# Shaping an antibody against a DUF4286 family protein

The target is a DUF4286 family protein from Novosphingobium sp.: MAKYVMVVPTAPTRGQDDDYNAWYDNVHVGEVCSIPGINSCRRFEAAPDSSPNDPPSPYLAIYEIETDDVDSVVAELSRQAGAGEMNMSPALDLEQARMWVYRQR

The starting antibody Fv, numbered sequentially along each chain, is: VH: EVQLVQSGAEVKKPGESLNISCKASGYTSTYYFDAWVRQLPGKGLEWMGIIFLVDSFTRYSPSFQGQVTISADKSISTAYLQWRSLKASDSAVYYCARQYFLSPYFALWGRGTLVTVSS VL: QSVLTQPPSVSGAPGQRVTISCAGSSSNIDGGYLVYWYQQLPGTAPKLLIYGNDRRPSGVPDRFSGSKSGTSASLAITGLQAEDEADYYCQSWPLKNTGLYVFGTGTKVTVL

Predicted starting complex, target first:
Amino acid sequence: MAKYVMVVPTAPTRGQDDDYNAWYDNVHVGEVCSIPGINSCRRFEAAPDSSPNDPPSPYLAIYEIETDDVDSVVAELSRQAGAGEMNMSPALDLEQARMWVYRQR
Amino acid sequence: EVQLVQSGAEVKKPGESLNISCKASGYTSTYYFDAWVRQLPGKGLEWMGIIFLVDSFTRYSPSFQGQVTISADKSISTAYLQWRSLKASDSAVYYCARQYFLSPYFALWGRGTLVTVSS
Amino acid sequence: QSVLTQPPSVSGAPGQRVTISCAGSSSNIDGGYLVYWYQQLPGTAPKLLIYGNDRRPSGVPDRFSGSKSGTSASLAITGLQAEDEADYYCQSWPLKNTGLYVFGTGTKVTVL
Repeated sequence: MAKYVMVVPTAPTRGQDDDYNAWYDNVHVGEVCSIPGINSCRRFEAAPDSSPNDPPSPYLAIYEIETDDVDSVVAELSRQAGAGEMNMSPALDLEQARMWVYRQR
Repeated sequence: EVQLVQSGAEVKKPGESLNISCKASGYTSTYYFDAWVRQLPGKGLEWMGIIFLVDSFTRYSPSFQGQVTISADKSISTAYLQWRSLKASDSAVYYCARQYFLSPYFALWGRGTLVTVSS
Repeated sequence: QSVLTQPPSVSGAPGQRVTISCAGSSSNIDGGYLVYWYQQLPGTAPKLLIYGNDRRPSGVPDRFSGSKSGTSASLAITGLQAEDEADYYCQSWPLKNTGLYVFGTGTKVTVL
């Protein structure tokens, strides 16, 4: 099996940070990590004052993935998120969400 | 820019099969859902079902489950809507519409395929 | 309930304001789910008009605005123009736990 990280910068809908963070911490992480191969998640706030370049988002989630088939893991997550199978919150600004996958060397 | 190019108008008889297509041009990503939407003459929009191009996962509206087949060939960025046996009541315009996987709305629409089923 | 109910028609004179309601339920519009609007000009495909309740894609005039409250959403057209004569459809987020997409029943706007 190989190890990857999935890097997910996101932002709340304007003015809905508390709802967004509560939903993300209490509902969303658990649903994403229930997908086989996605083992854990750590969440971060941007530190723009400590960043030489502007962070792409106010919040970041990093998921750890271990799998023999990362394409299947990403496809399953993408399907569940896009086809209404997850408890998605309107406090998440979907237009600002991005998702990258990196393989551990 | 991306366009959804639908196959041409069809004139068919009841009982005939039909396969209509929707091809995305100018873009190669497969992280999209393509939906089929029926519009009966003078009526509103009816969501028929959706396919995820990455893995061909499909979901049908209950009203259309078992009535049509939705499929895709991701190597040519094309989704299909198929009937085994057409009815006169299938006469309608059929649209394909595209949803980016993170955005649960249809930002891009094909021009529609007119299907006429008559004896 | 999976139906989004819209008035069948509304009308106004040029320059007037018209509003189109989209009545839903706790299973779609209520509970914070986003609402989307589409415009279908006569003889053409639908096009996205409003997303995320109240946001306009590039190229949509600012006289179109959306709002949402409780189980209902509304599209307003101010400064009504002849080119606004079209059918308008709302759509909510896919129904929770089923993933079904639902379009509103549609509203024809007539410019007098």

Every structure and outcome here is a computational prediction about the binding interface, and none is measured.

## Heavy-chain Y31F+F52L+S103G

Is there any binding benefit from heavy-chain Y31F+F52L+S103G? Yes, a predicted benefit, and this variant becomes the incumbent, the design that subsequent mutations build on.

In CDR-H1, Y31 rests against target V74 and S78, whereas F31 covers D71, V74 and A75 of the same helix. In CDR-H2, L52 keeps target A75 and S78 but leaves R79. In CDR-H3, G103 grazes target L94 where serine grazed E95, and heavy-chain Y100 and Y105 gain contact with L94. Nonpolar side chains plausibly suit this helix face, but no single mutation can take the credit.

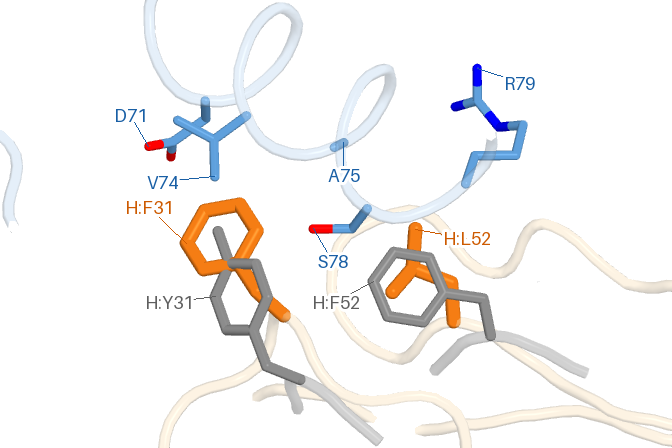
Heavy-chain Y31F+F52L is shown with old side chains in gray, new ones in orange, and target D71, V74, A75, S78 and R79 in blue. Throughout, dashed lines are the polar contacts of just the one model drawn; the text counts only contacts that most of the models share.

## Heavy-chain F33I

Could heavy-chain F33I boost affinity for the target? No, predicted binding stays about level, and the incumbent stands.

This CDR-H1 phenylalanine lies against target R79 and G82, while isoleucine reaches only G82. Heavy-chain Y105 also loses target L94. A ring appears dispensable at position 33.

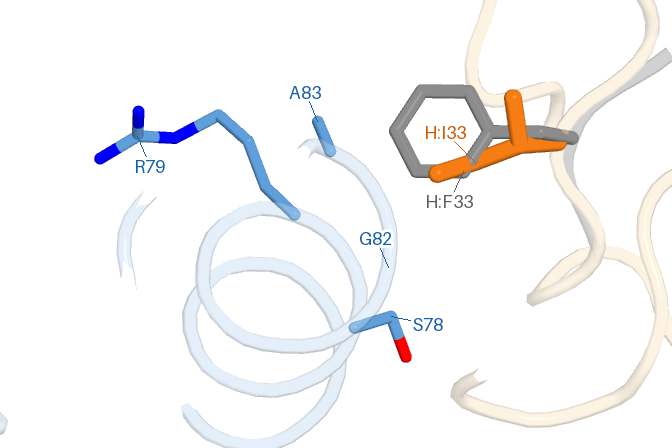
Heavy-chain F33I is shown with target S78, R79, G82 and A83.

## Heavy-chain Y100S+P104V

Might the heavy-chain Y100S+P104V variant bind more poorly? No; it is expected to bind better, and both CDR-H3 mutations carry forward.

Y100 leans on target L94 and hydrogen-bonds to the backbone of L94 and A97, while serine makes no lasting contact. P104 only brushes target L94, but valine settles against G82. Glycine leaves the target backbone exposed, so a compact nonpolar group may fit well there, though the two mutations' effects cannot be separated.

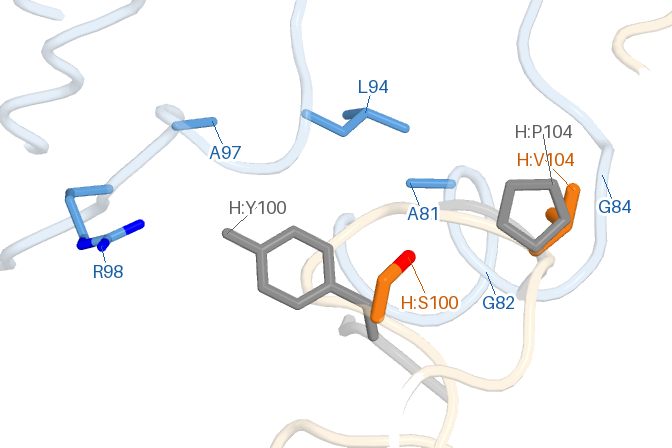
Heavy-chain Y100S+P104V is shown with target residues including G82, L94 and A97.

## Heavy-chain L52S+V54F

After heavy-chain L52S+V54F, how well does the antibody bind? Much less well, by prediction, so the pair is dropped.

In the incumbent's CDR-H2, L52 now spans target A75, S78 and R79, and serine gives up all of that. V54 meets target A75, and phenylalanine extends to D71 and S72 as well. The added reach apparently cannot replace leucine's cover of the helix, or the bulky ring may carry its own cost.

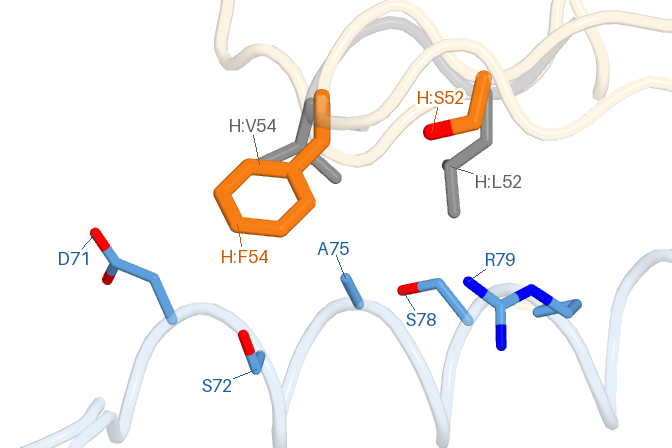
Heavy-chain L52S+V54F is shown with target D71, S72, A75, S78 and R79.

## Heavy-chain F57A

Does heavy-chain F57A bring any binding benefit? None. It is a large predicted liability and is discarded.

The CDR-H2 ring lies against target R79, which alanine cannot reach. Heavy-chain R59 also loses its hydrogen bond to the target A83 backbone, and heavy-chain F101 leaves target A97 and R98. Aromatic faces pair well with arginine's flat, positive end, which may explain the ring's value.

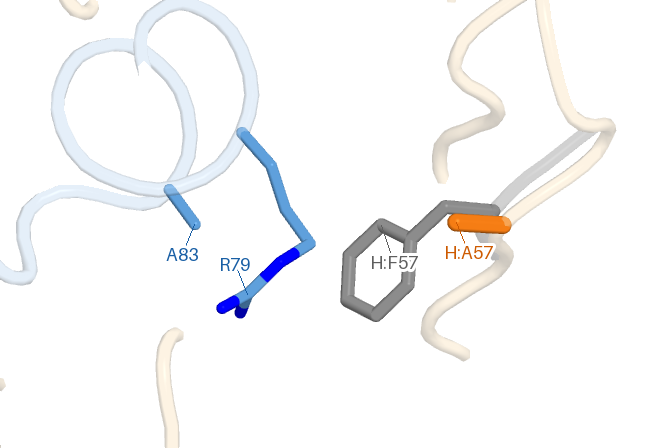
Heavy-chain F57A is shown with target R79 and A83.

## Light-chain V35F

Could light-chain V35F strengthen binding? Yes, a boost is predicted, and the mutation joins the incumbent.

Neither valine nor phenylalanine at this CDR-L1 position holds a contact with the target. However, light-chain W93 gains a hydrogen bond to the target G84 backbone, suggesting that the larger side chain acts indirectly by repositioning its neighbors.

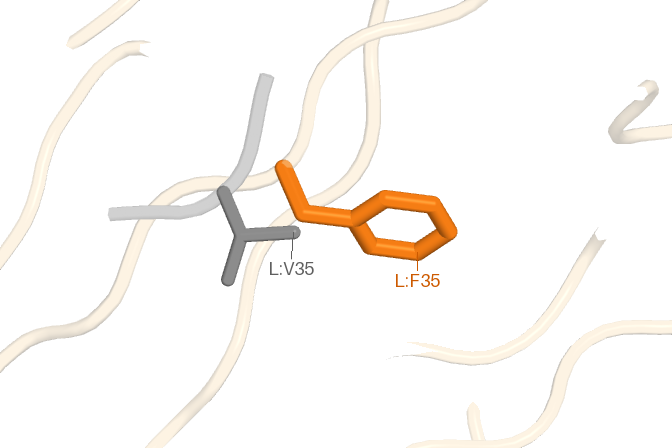
Light-chain V35F is shown, with no target residue near enough to draw.

## Heavy-chain V54D+F101R and light-chain Y101V

Should we expect poorer binding from heavy-chain V54D+F101R with light-chain Y101V? Yes, far poorer binding is expected, and the incumbent stays.

Beforehand, heavy-chain V54 touches target A75, F101 in CDR-H3 touches target M99, and Y101 in CDR-L3 hydrogen-bonds to the target G82 backbone. The variant cannot be placed reliably on the target, so its contacts are unknown. Putting charges against nonpolar partners and removing the tyrosine hydroxyl are both plausible causes.

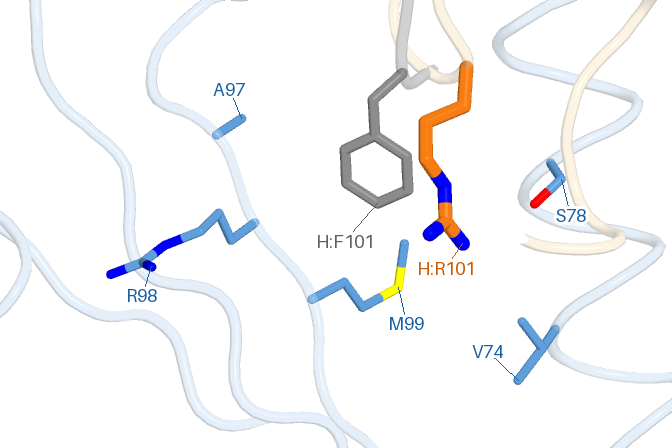
Heavy-chain F101R is shown with target V74, S78, A97, R98 and M99.

## Heavy-chain F57N+Q99E

How does binding fare after heavy-chain F57N+Q99E? It is predicted to be far weaker, and neither mutation is kept.

Asparagine still touches target R79, but without an aromatic face. In CDR-H3, Q99 donates a hydrogen bond to the target G82 backbone, which charged glutamate cannot do, and E99 merely skims that residue. Heavy-chain R59 also loses its salt bridge with target E85. Either mutation could be responsible.

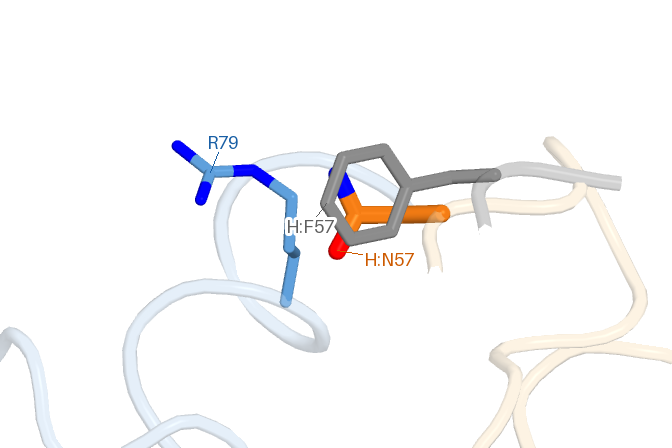
Heavy-chain F57N is shown with target R79.

## Heavy-chain F57R

Is anything gained from heavy-chain F57R? Nothing. It is a severe liability for modelled binding and is set aside.

The ring against target R79 gives way to a positive side chain, and no trustworthy bound arrangement emerges. Charge repulsion may contribute, but the feature shared with the alanine and asparagine variants is the missing ring.

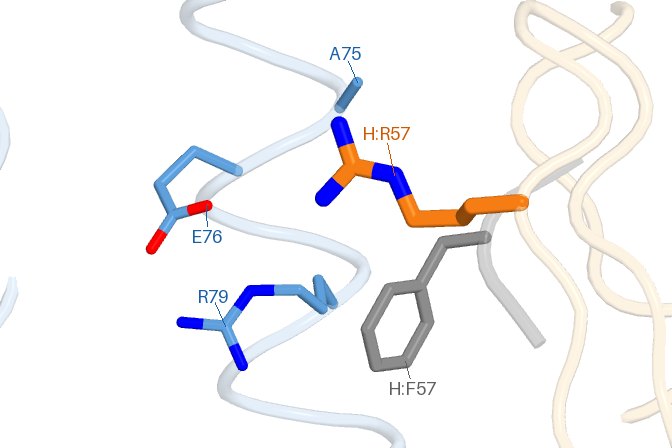
Heavy-chain F57R is shown with target A75, E76 and R79.

## Heavy-chain F31L+Y105S

Could heavy-chain F31L+Y105S raise affinity? No, it sharply reduces predicted binding, and the incumbent holds.

L31 retains target V74 and A75 but loses D71. In CDR-H3, S105 hydrogen-bonds to target E95, as tyrosine does. Yet the antibody shifts: heavy-chain L52 leaves target A75, heavy-chain V104 leaves target G82, and light-chain R55 comes near the like-charged target R14. One or both rings may help set the binding orientation.

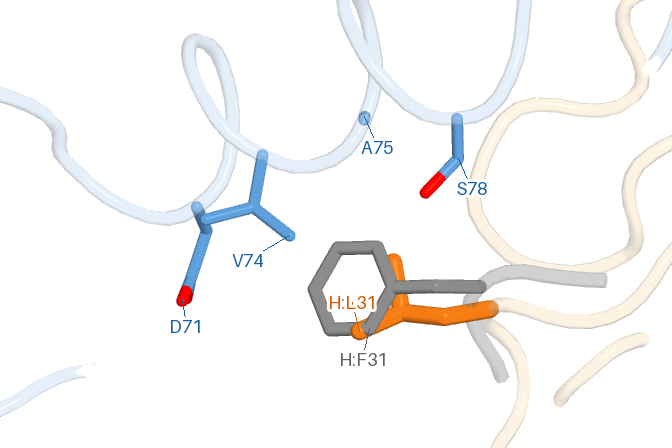
Heavy-chain F31L is shown with target D71, V74, A75 and S78.

## Heavy-chain F33I+A107K and light-chain R55N+P94I

Might heavy-chain F33I+A107K with light-chain R55N+P94I weaken binding? No; better binding is predicted, and all four mutations enter the incumbent.

In CDR-H3, A107 has no stable contact, whereas lysine lies along target E95 and forms a salt bridge with it. Heavy-chain I33 again keeps target G82 and releases R79, while heavy-chain I50 gains target A83.

In CDR-L2, R55N gives up a salt bridge with target D93 and a hydrogen bond to T13, which it now just grazes. In CDR-L3, P94I loses faint contact with target A83 and G84. The new salt bridge is an attractive explanation, since F33I alone is neutral in an earlier design, but this round does not isolate it.

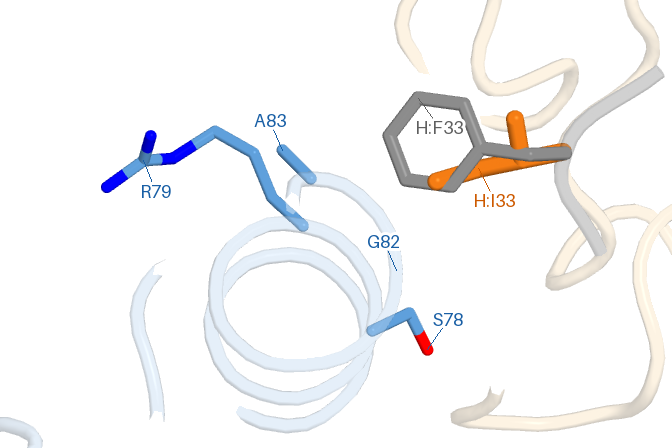
Heavy-chain F33I is shown with target S78, R79, G82 and A83.

## Heavy-chain F31Y+G103A+Y105R and light-chain G52R

After heavy-chain F31Y+G103A+Y105R with light-chain G52R, how well does the antibody bind? Computed binding is much worse, so none of these is retained.

In the incumbent, heavy-chain F31 covers target D71, V74 and A75, and heavy-chain Y105 rests on target L94 and E95, hydrogen-bonding to the latter. Heavy-chain G103 skims target G82 and L94, and G52 in CDR-L2 skims target P90. The variant's placement is too uncertain to give contacts. Crowding where the glycines were, or losing the ring at 105, could be the cause.

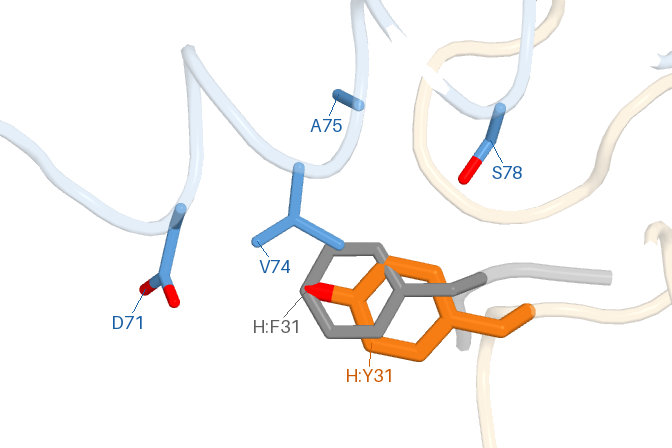
Heavy-chain F31Y is shown with target D71, V74, A75 and S78.

## Heavy-chain F31V

Does binding benefit from heavy-chain F31V? No, it is a predicted liability, and phenylalanine stays.

Valine keeps target V74 and adds a hydrogen bond from its backbone to S78, but loses D71 and A75. Elsewhere, heavy-chain L102 gains target L77 and heavy-chain I50 loses target A83. Broad coverage of the helix seems worth more than the added bond.

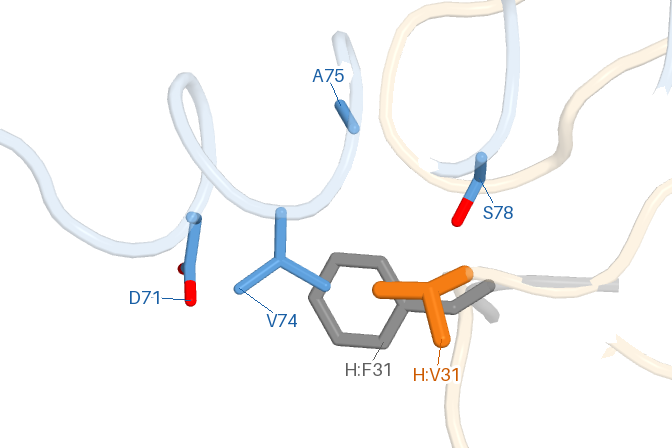
Heavy-chain F31V is shown with target D71, V74, A75 and S78.

## Heavy-chain L52N

Could heavy-chain L52N tighten binding? No, a large drop is predicted, and leucine remains.

L52 sits against target A75, S78 and R79, while the asparagine variant finds no dependable binding position. Since the two side chains are similar in size, polarity is the likelier problem, consistent with the earlier serine variant.

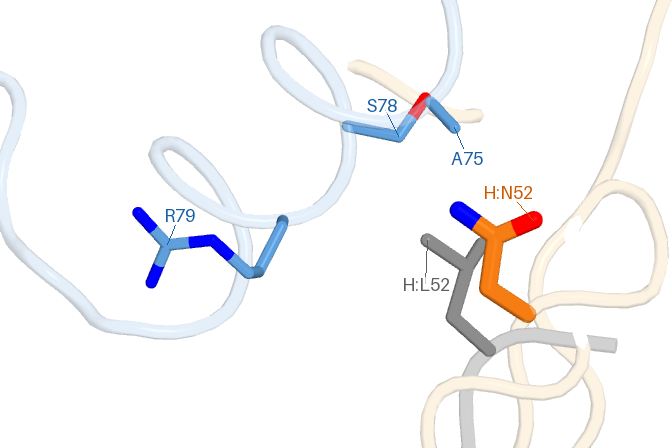
Heavy-chain L52N is shown with target A75, S78 and R79.

## Heavy-chain D34F and light-chain L34I+G99P

Might heavy-chain D34F with light-chain L34I+G99P bind more poorly? No; similar binding is expected, and the incumbent is unchanged.

Position 34 in CDR-H1 has no persistent target contact in either form. In CDR-L1, L34I keeps target P90 and trades M88 for S89. In CDR-L3, G99 brushes target A83, and proline brushes G84 too. These modest changes appear to be tolerated.

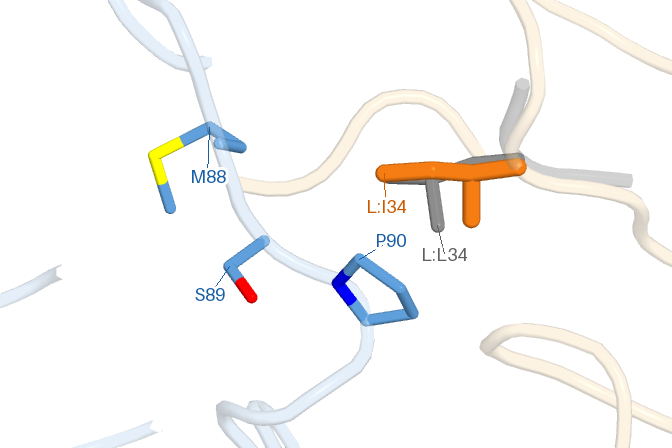
Light-chain L34I is shown with target M88, S89 and P90.

## What this target wants from a binder

The best design carries heavy-chain Y31F+F33I+F52L+Y100S+S103G+P104V+A107K and light-chain V35F+R55N+P94I, and is predicted to bind far better than the start.

Its sequence is: VH: EVQLVQSGAEVKKPGESLNISCKASGYTSTFYIDAWVRQLPGKGLEWMGIILLVDSFTRYSPSFQGQVTISADKSISTAYLQWRSLKASDSAVYYCARQSFLGVYFKLWGRGTLVTVSS VL: QSVLTQPPSVSGAPGQRVTISCAGSSSNIDGGYLFYWYQQLPGTAPKLLIYGNDNRPSGVPDRFSGSKSGTSASLAITGLQAEDEADYYCQSWILKNTGLYVFGTGTKVTVL

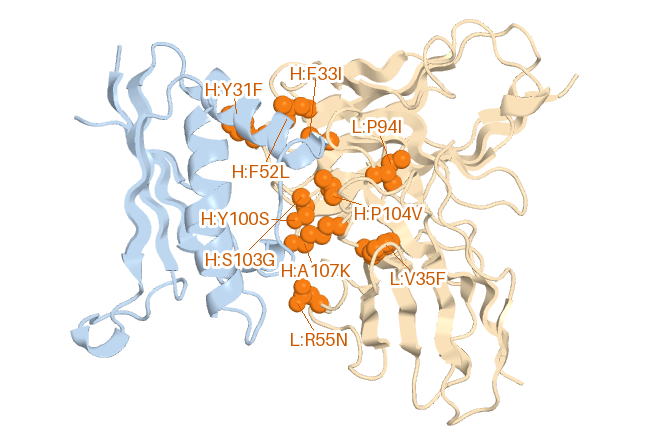
The whole final complex shows the target in pale blue, the antibody in pale orange, and side chains that differ from the start as orange spheres.

Along the target helix from D71 to R79, the predictions favor nonpolar heavy-chain cover. Single mutations give the clearest support for phenylalanine at 31, leucine at 52, and an aromatic ring at 57 against target R79.

Around target G82 and A83, the favored design offers backbone hydrogen bonds from heavy-chain R59 and Q99 and light-chain Y101, with compact nonpolar contacts from heavy-chain I33, I50 and V104. Positive heavy-chain R59 and K107 meet target E85 and E95, while aromatic heavy-chain Y105 and F101 cover target L94 and M99. These assignments rest mostly on modelled contacts and combined mutations, so they are less certain. Phenylalanine is also favored at light-chain 35, despite making no steady contact itself.

The predictions argue against shrinking heavy-chain 31, making 52 polar, or removing the ring at 57. More tentatively, they disfavor replacing heavy-chain Y105 or placing charges against target A75 and M99.